# Reading a minibinder interface on a TNase-like domain

A phenylalanine, lying on a strand within reach of both a tryptophan and a valine from the binder, was the landmark of this site. The target was a TNase-like domain-containing protein, and its partner was a 71-residue minibinder.

Target sequence: MWRLILLTCLWSFAAVAQTDDDTTVRPAAKPRFQVVDGNTVRFASQFVRLFAIEAPAKGQTCDDGQWHPAPLAKKALEEFIAGRPVTCKQVDVDSRNSRPMAQCFAGDDDLQAMMVSAGWAWAVGPYRDRYAPEELEAAVRKAGVHGHRCIPPSEKRAQPRDRNGQ

Starting binder sequence: MKDGDSIWYETRDGEVVEFKAKDGIIYARRYTTDGRVKDYRIPDTPENRELLDALPSPDKLRYLARLLKLQ

The two are predicted to dock like this:
């Protein structure tokens, strides 16, 4: 009676259904989007620069070496995104490294505007007028880098010898 | 969106899609979280171009995502 368990069920569909089984423990999925720094994101293998703005450079210091704004600018961008999906629409190409420059959004929020308004990026380049009002607002409030003694991009560009490391 | 320019979109599930219009075709390349790449071709019609131009509108983006999965 219970010896009928001999497995007329041996040929069970459950065993067949498991032949392409994923019993292997796989590593956690890696996100295909990443914030790289205060003005750069990555979609898969493609780095994309936020157009018209410049965050503090890696290794830049303010207040005579006492303040390190670049990690804070990266964190600000991550907080503005707040885990929402990001969309970037290409506007141009950065001629220095051929990297796309794009207007990036978290939901409907313009990330370039948020970074400049909070003082975590300067408005720069041929498109700077797009965010100059936000920069003025941040400067008046002493927000972010504007509350510290930082060398802004305009003054860095006026000192060519200091560009050896970019 | 100009021909040759890209639009990058991150999904809620952590995938990435790149859209690029060229020569009457909208190319979409989908990067899944498990490392796969899926390619789609969509006609560059006025209707489909309007959907791309409306990004990042959430409603239009959901429609485009369904279109890619129906290929």
């Amino acid at each position: 009676m219970w010896r009928l368990i001999l497995l007329t069920c041996l040929w069970s569909f459950a065993a067949v259904a498991q032949t392409d089984d994923d019993t292997t423990v796989r590593p956690a999925a890696k996100p295909r989007f990443q914030v790289v720094d205060g003005n750069t994101v990555r979609f898969a293998s493609q780095f994309v620069r936020l157009f018209a703005i410049e965050a503090p450079a890696k290794g830049q210091t303010c207040d005579d070496g006492q303040w390190h704004p670049a990690p804070l600018a990266k964190k600000a961008l991550e907080e503005f995104i707040a885990g929402r999906p990001v969309t970037c629409k290409q506007v141009d190409v950065d001629s220095r490294n051929s990297r796309p420059m794009a207007q990036c959004f978290a939901g409907d929020d313009d990330l370039q505007a948020m970074m400049v308004s909070a003082g975590w990026a300067w408005a720069v380049g041929p498109y700077r007028d797009r965010y100059a009002p936000e920069e003025l607002e941040a400067a008046v409030r002493k927000a972010g880098v504007h509350g510290h003694r930082c060398i802004p991009p305009s003054e860095k560009r006026a000192q060519p010898r200091d560009r050896n490391g970019q | 969106m100009k021909d040759g320019d890209s639009i990058w979109y991150e999904t809620r599930d952590g995938e990435v899609v790149e859209f690029k219009a060229k020569d009457g075709i909208i190319y979409a390349r989908r990067y899944t979280t498990d490392g796969r790449v899926k390619d789609y071709r969509i006609p560059d019609t006025p209707e489909n171009r309007e959907l791309l131009d409306a990004l990042p509108s959430p409603d239009k983006l959901r429609y485009l995502a369904r279109l890619l999965k129906l290929q």

All structures and effects described here were computed, not measured, with each outcome drawn from a comparison of predicted interfaces.

In the starting model, S6, W8 and E10 on the binder's first strand paired through backbone hydrogen bonds with target Q90, C88 and V86. Binder W8 and V16 met the landmark, target F43, while binder P56 rested against target T87 and F105. Each step mutated the best design so far, called the working design, and was compared with it.

## 1. W8H

Predicted affinity for the target was greatly reduced after W8H. The tryptophan had lain against target F43, Q46, V48, C88, Q90 and P100. Histidine met only target K89, the backbone pairing with target C88 disappeared, and the binder shifted. The smaller, more polar ring probably could not cover this largely nonpolar patch, and W8 was retained.

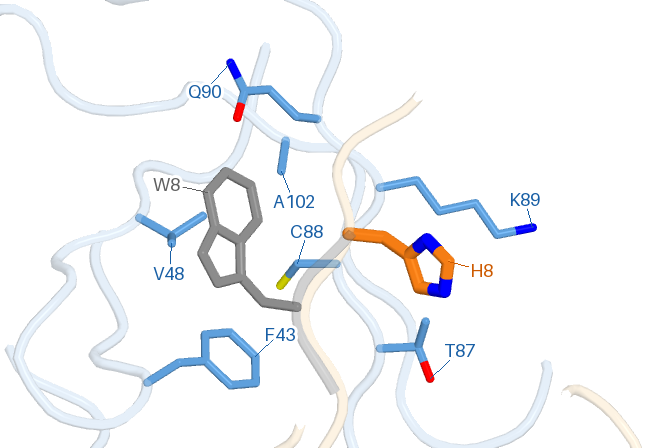
W8H is shown near target F43, V48, C88, K89 and Q90, with the old side chain gray, the new one orange and target residues blue. Only one of the repeated predictions is pictured each time, with dashes for its possible hydrogen bonds; the text goes by what most predictions agree on, which may be fewer bonds.

## 2. Y9L+V16Y

Compared with the working design, Y9L+V16Y produced much looser predicted binding. On the first strand, leucine leaned on target T87, which tyrosine had only grazed. On the second, Y16 gave up valine's contact with target R32, reached A44 and hydrogen-bonded to the F43 backbone as the binder moved. The bulky ring may have forced that movement, though either mutation could have contributed. Neither was kept.

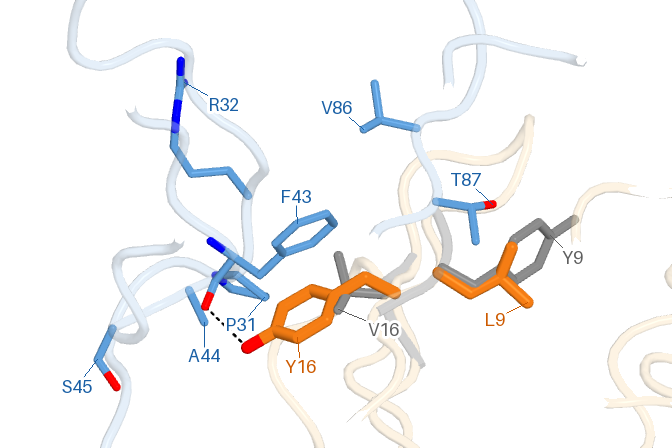
Y9L+V16Y appears beside target R32, F43, A44 and T87, with the old binder overlaid on the new pose.

## 3. T32Q

The computed effect of T32Q on binding was essentially null. At this position on the binder's third strand, threonine and glutamine alike only brushed target R32, so the longer polar side chain apparently had little to engage. The working design stayed as it was.

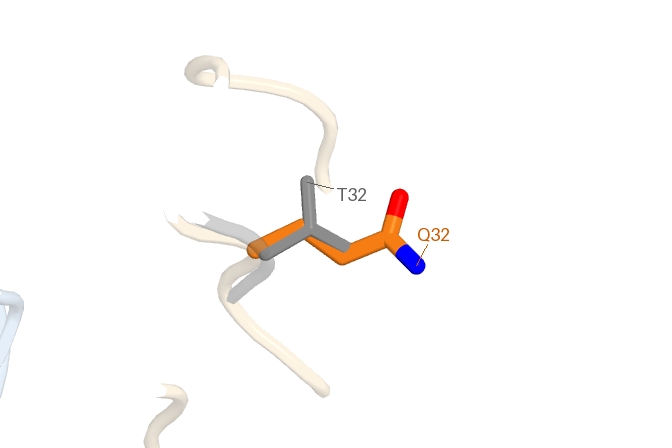
T32Q is shown with the old binder overlaid on the new pose and no target residue near enough to draw.

## 4. D5K+V16I

With D5K+V16I, modelled binding came out about equal to that of the working design. The loop lysine kept contact with target Q90 and added V91, while isoleucine preserved valine's contacts with target R32 and F43. The binder shifted, and its R12 left target P85. A modest branched side chain seemed acceptable at binder position 16, but the pair was not adopted.

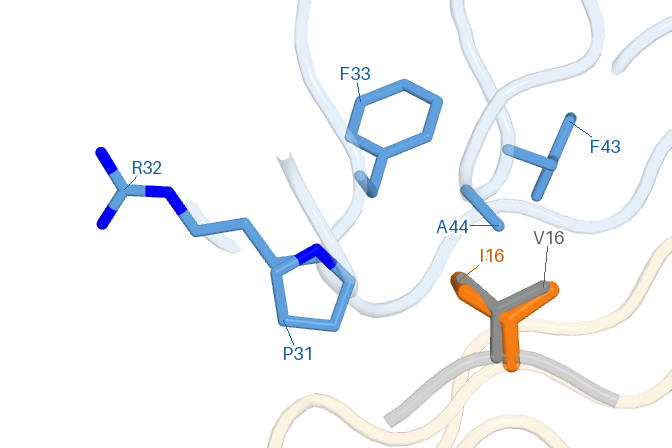
V16I appears near target R32, F33 and F43, with the old binder superimposed on the new pose.

## 5. W8A+P58Y

W8A+P58Y pushed predicted binding sharply downward. The variant could not be placed reliably on the target, so its contacts were unknown. Alanine removed the ring that had spanned the patch around target F43 and V48, whereas binder loop residue P58 had made no consistent contact. Losing tryptophan was thus the likelier cause, although it was not isolated. Both mutations were dropped.

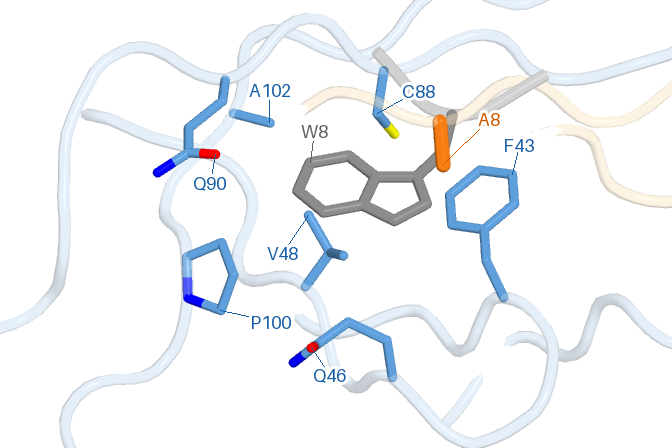
W8A is shown near target F43, V48, C88 and P100, with the variant laid onto the earlier design's pose.

## 6. E10L+L61D

E10L+L61D seemed to enhance predicted affinity. On the first strand, leucine kept the contacts with target F33 and V86 and the backbone pairing, but lost glutamate's contact with target P85 and its additional hydrogen bond to V86. D61, in the binder's second helix, just reached target P85.

As the binder repositioned, its Y9 met target P85, its G35 and R36 gained backbone hydrogen bonds to target R32, and its L55 lost one to target K89. The new seating may explain the gain, which could not be assigned to either mutation alone. Both entered the working design.

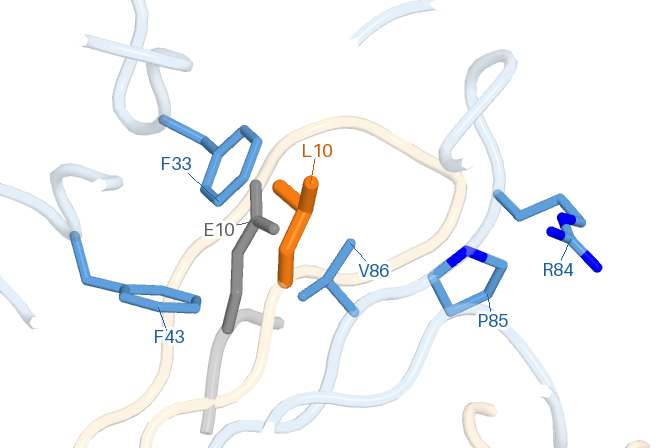
E10L is shown among target F33, F43, P85 and V86.

## 7. T32Y+S57N

Predicted affinity was about unchanged after T32Y+S57N. Binder position 32 kept a backbone hydrogen bond to target R32, an interaction that need not depend on a particular binder side chain. In the loop at position 57, asparagine skimmed target D108 just as serine had. The pair was set aside.

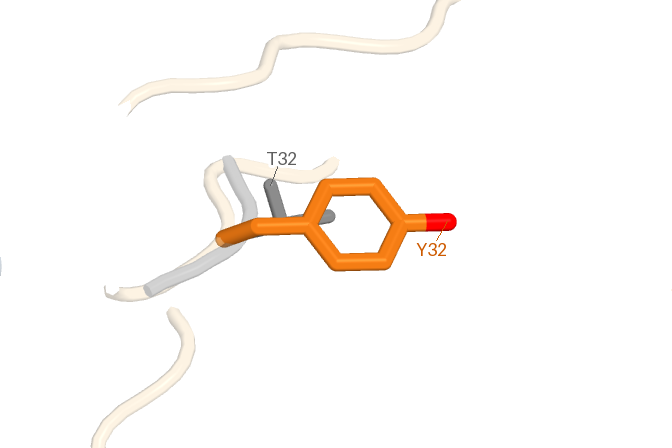
T32Y is shown with no target residue close enough to include.

## 8. L10D+D39I

Relative to the working design, L10D+D39I produced looser modelled binding. Aspartate added contacts with target F43 and P85 and a hydrogen bond to the V86 backbone, while binder position 39, on the fourth strand, stayed off the interface. However, binder G35 and R36 lost their backbone hydrogen bonds to target R32, as did binder L55 to target T87. A short, charged side chain may sit poorly beside phenylalanines, though an indirect effect of D39I remained possible. Neither was retained.

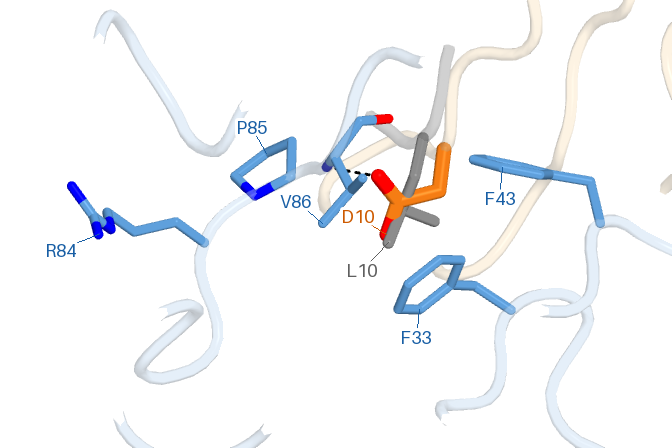
L10D appears beside target F33, F43, P85 and V86.

## 9. Y9F

Y9F had no appreciable effect on computed binding. Phenylalanine on the first strand lay against target P85 and T87 as tyrosine had, suggesting that the hydroxyl was dispensable. A salt bridge appeared between binder D53 and target K89 without evident benefit, and Y9 stayed.

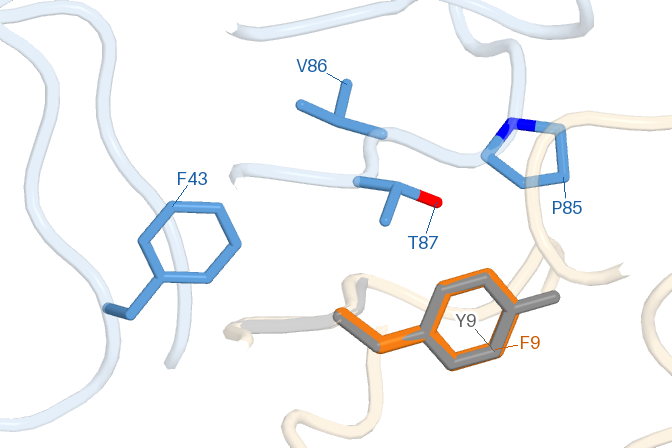
Y9F is shown next to target F43, P85, V86 and T87.

## 10. D5F+L10E

With D5F+L10E, predicted binding came out level with the working design. The loop phenylalanine extended from target Q90 to V91 and D92, and glutamate recovered its contact with target P85 and its hydrogen bond to V86. Meanwhile, binder Y9 left target P85, and binder T32 and G35 lost backbone hydrogen bonds to target R32. Gains may have offset losses, or leucine may have held little advantage over glutamate. The pair was not carried forward.

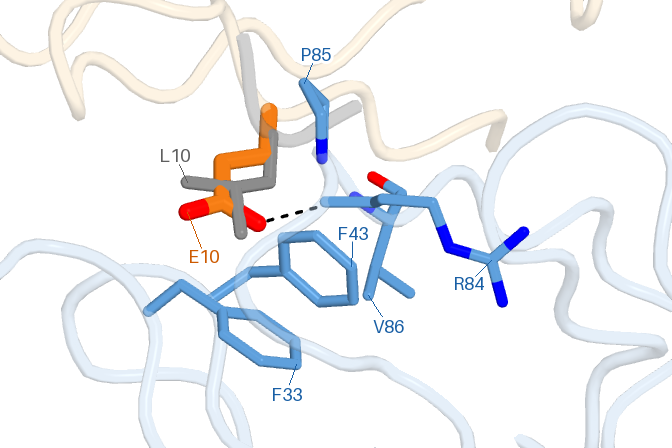
L10E appears among target F33, F43, P85 and V86.

## 11. Y9F+P56I

Y9F+P56I moved expected binding in neither direction. F9 again preserved the contacts with target P85 and T87. In the loop after the first helix, isoleucine traded proline's contact with target K89 for T87 and F105, and binder W8 also reached target A102. This looked like an even exchange, and the working design stood.

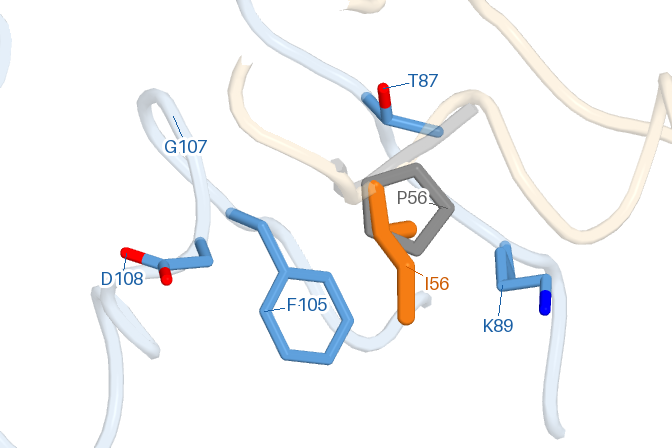
P56I is shown near target T87, K89 and F105.

## 12. R12L

R12L seemed to leave predicted affinity intact. Both side chains reached from the loop after the first strand to target P85. Because a proline ring offers nonpolar surface, arginine's charge probably mattered little there. R12 remained.

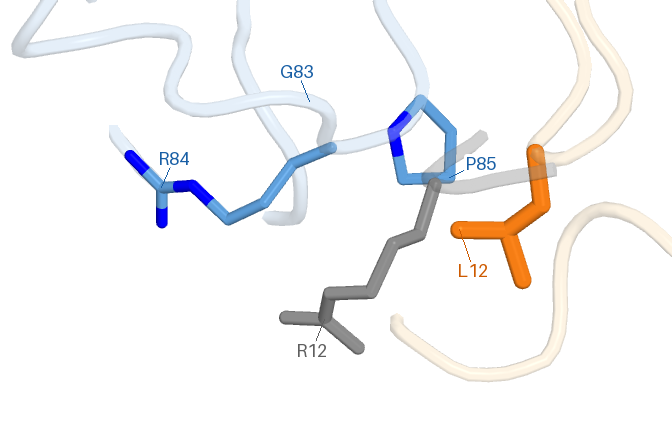
R12L appears alongside target G83, R84 and P85.

## 13. V16F

Modelled affinity was reduced after V16F. Phenylalanine kept contact with target F43 but exchanged R32 for P31 and A44. The binder shifted, its Y31 and T32 lost their interactions with target R32, and its Y9 left target P85. This single mutation suggested that an aromatic ring was too bulky here, in line with step 2. V16 was kept.

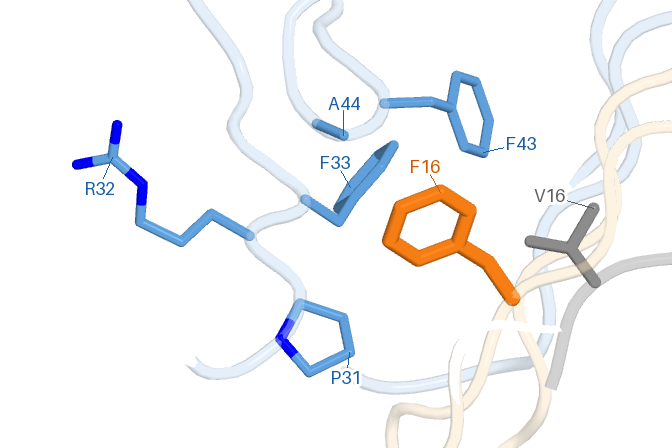
V16F is shown against target P31, R32, F43 and A44.

## 14. W8L+V16E

Against the working design, W8L+V16E produced looser predicted binding. Leucine preserved the backbone pairing with target C88, but of tryptophan's packing partners it kept only target F43. Glutamate hydrogen-bonded to the backbones of target F33 and A44. The displaced binder also gained hydrogen bonds to target S45, Q46 and Q90, while its Y31, G35 and R36 let go of target R32. The new polar contacts apparently could not repay these losses, and both mutations were discarded.

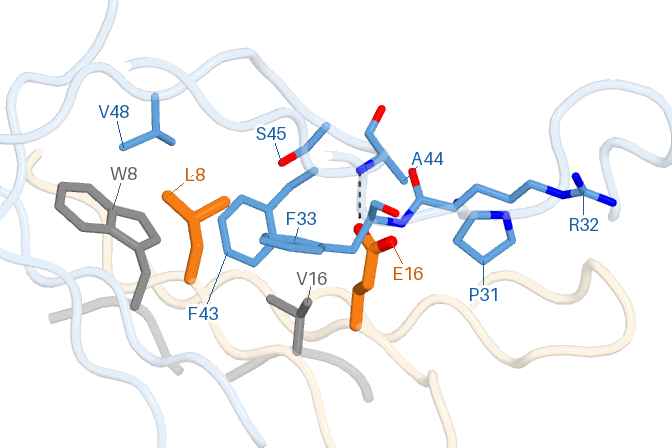
W8L+V16E appears near target R32, F33, F43, A44 and V48.

## 15. R12H

The predicted effect of R12H on binding was negligible. Histidine rested on target P85 as arginine and leucine had, so this binder loop position appeared to accept quite different chemistries. The working design was unchanged.

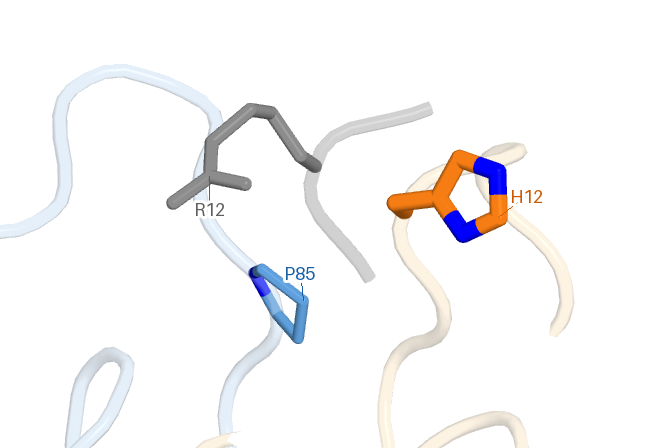
R12H is shown beside target P85.

## 16. K60L

With K60L, computed binding came out stronger than for the working design. Lysine, in the second helix, had touched target G107 and hydrogen-bonded to its backbone and to target T87. Leucine merely grazed T87. Binder L55 switched its backbone hydrogen bond from target T87 to K89, binder P56 left K89, and binder R36 approached the like-charged target R26.

These contacts did not readily explain the gain. Possibly the lysine's hydrogen bonds had not covered the cost of confining its flexible chain and drawing its charge away from water. K60L joined the working design.

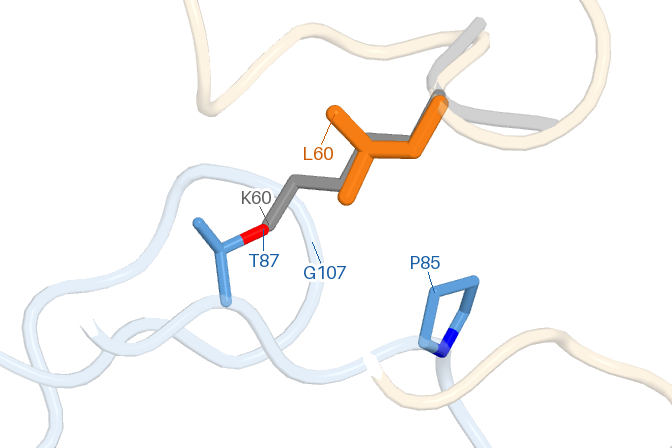
K60L appears near target P85, T87 and G107, with the old binder overlaid on the new pose.

## 17. L60G+K69R

L60G+K69R pushed predicted binding upward. Glycine had no lasting contact with the target, and neither did either residue at binder loop position 69. Nearby, the backbone hydrogen bond from binder L55 returned from target K89 to T87, and binder P56 settled against both. Removing the side chain at position 60 may have let this stretch fit better, but the mutations were not tested separately. Both were carried forward.

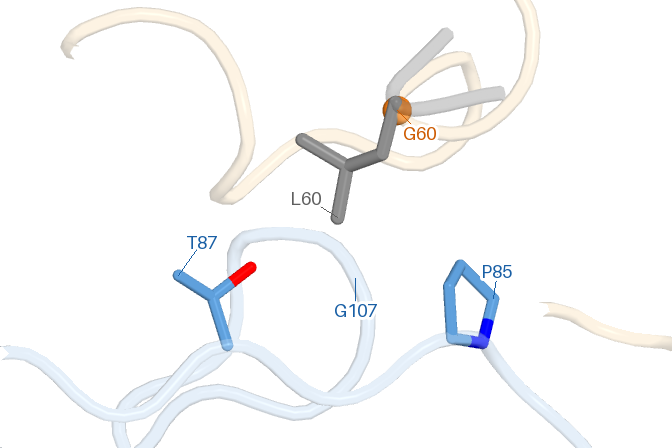
L60G is shown near target P85, T87 and G107.

## 18. D34M+R36I

D34M+R36I seemed to leave modelled affinity intact. Binder loop residue D34 had lightly touched target R26, and R36 on the fourth strand had made a backbone hydrogen bond to target R32. Neither replacement engaged the target consistently, and binder G35 also lost its bond to R32, suggesting that these bonds were not essential. The pair was not adopted.

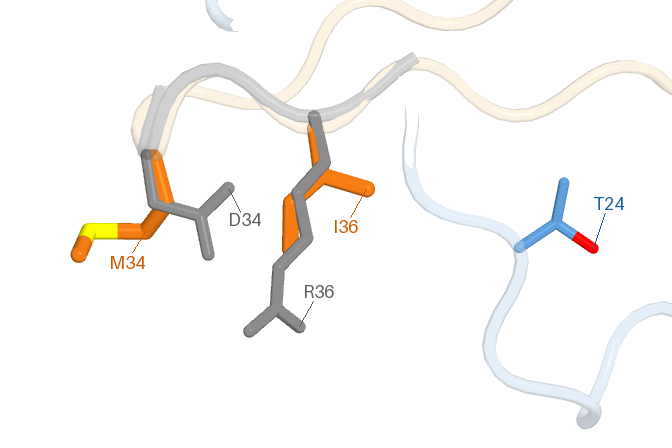
D34M+R36I appears near target T24, with the old binder superimposed on the new pose.

## What this target wants from a binder

The best design came from step 17 and differed from the start by E10L+K60G+L61D+K69R. Its interface was modelled with confidence, and its predicted binding was far stronger than that of the starting design.

Final binder sequence: MKDGDSIWYLTRDGEVVEFKAKDGIIYARRYTTDGRVKDYRIPDTPENRELLDALPSPDGDRYLARLLRLQ

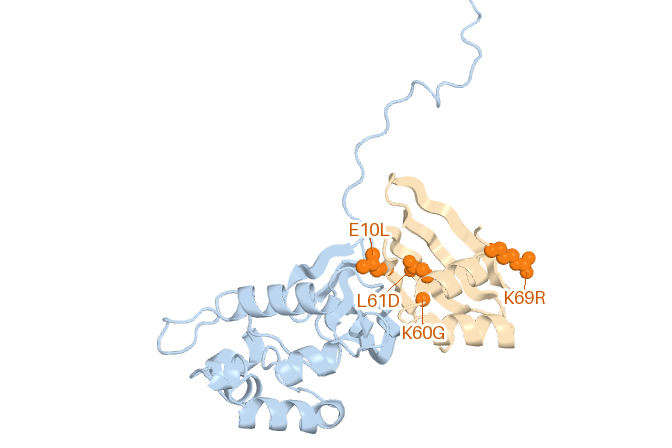
The whole final complex is shown with the target pale blue, the binder pale orange and the side chains that differ from the start as orange spheres.

The predictions favored a binder strand paired through positions 6, 8 and 10 with target Q90, C88 and V86. Tryptophan at binder position 8 appeared to be the anchor, covering the patch around target F43, V48 and P100. Every variant with a smaller residue there fared worse. Binder position 16 suited a compact, branched hydrophobic residue, valine or isoleucine, against target R32 and F43, and aromatic rings there were disfavored.

Beside target F33, the best design carried leucine at position 10, introduced together with D61. Glutamate held level in one paired variant, while aspartate fell behind in another. At binder position 60, near target T87 and G107, the predictions favored giving up lysine, with glycine doing best in the company of R69.

Binder position 9 accepted tyrosine or phenylalanine against target P85 and T87, and positions 5, 12 and 32 tolerated varied side chains. Overall, the predictions favored keeping the strand pairing and well-fitted nonpolar contacts, and avoiding changes that bought extra hydrogen bonds at the expense of that fit.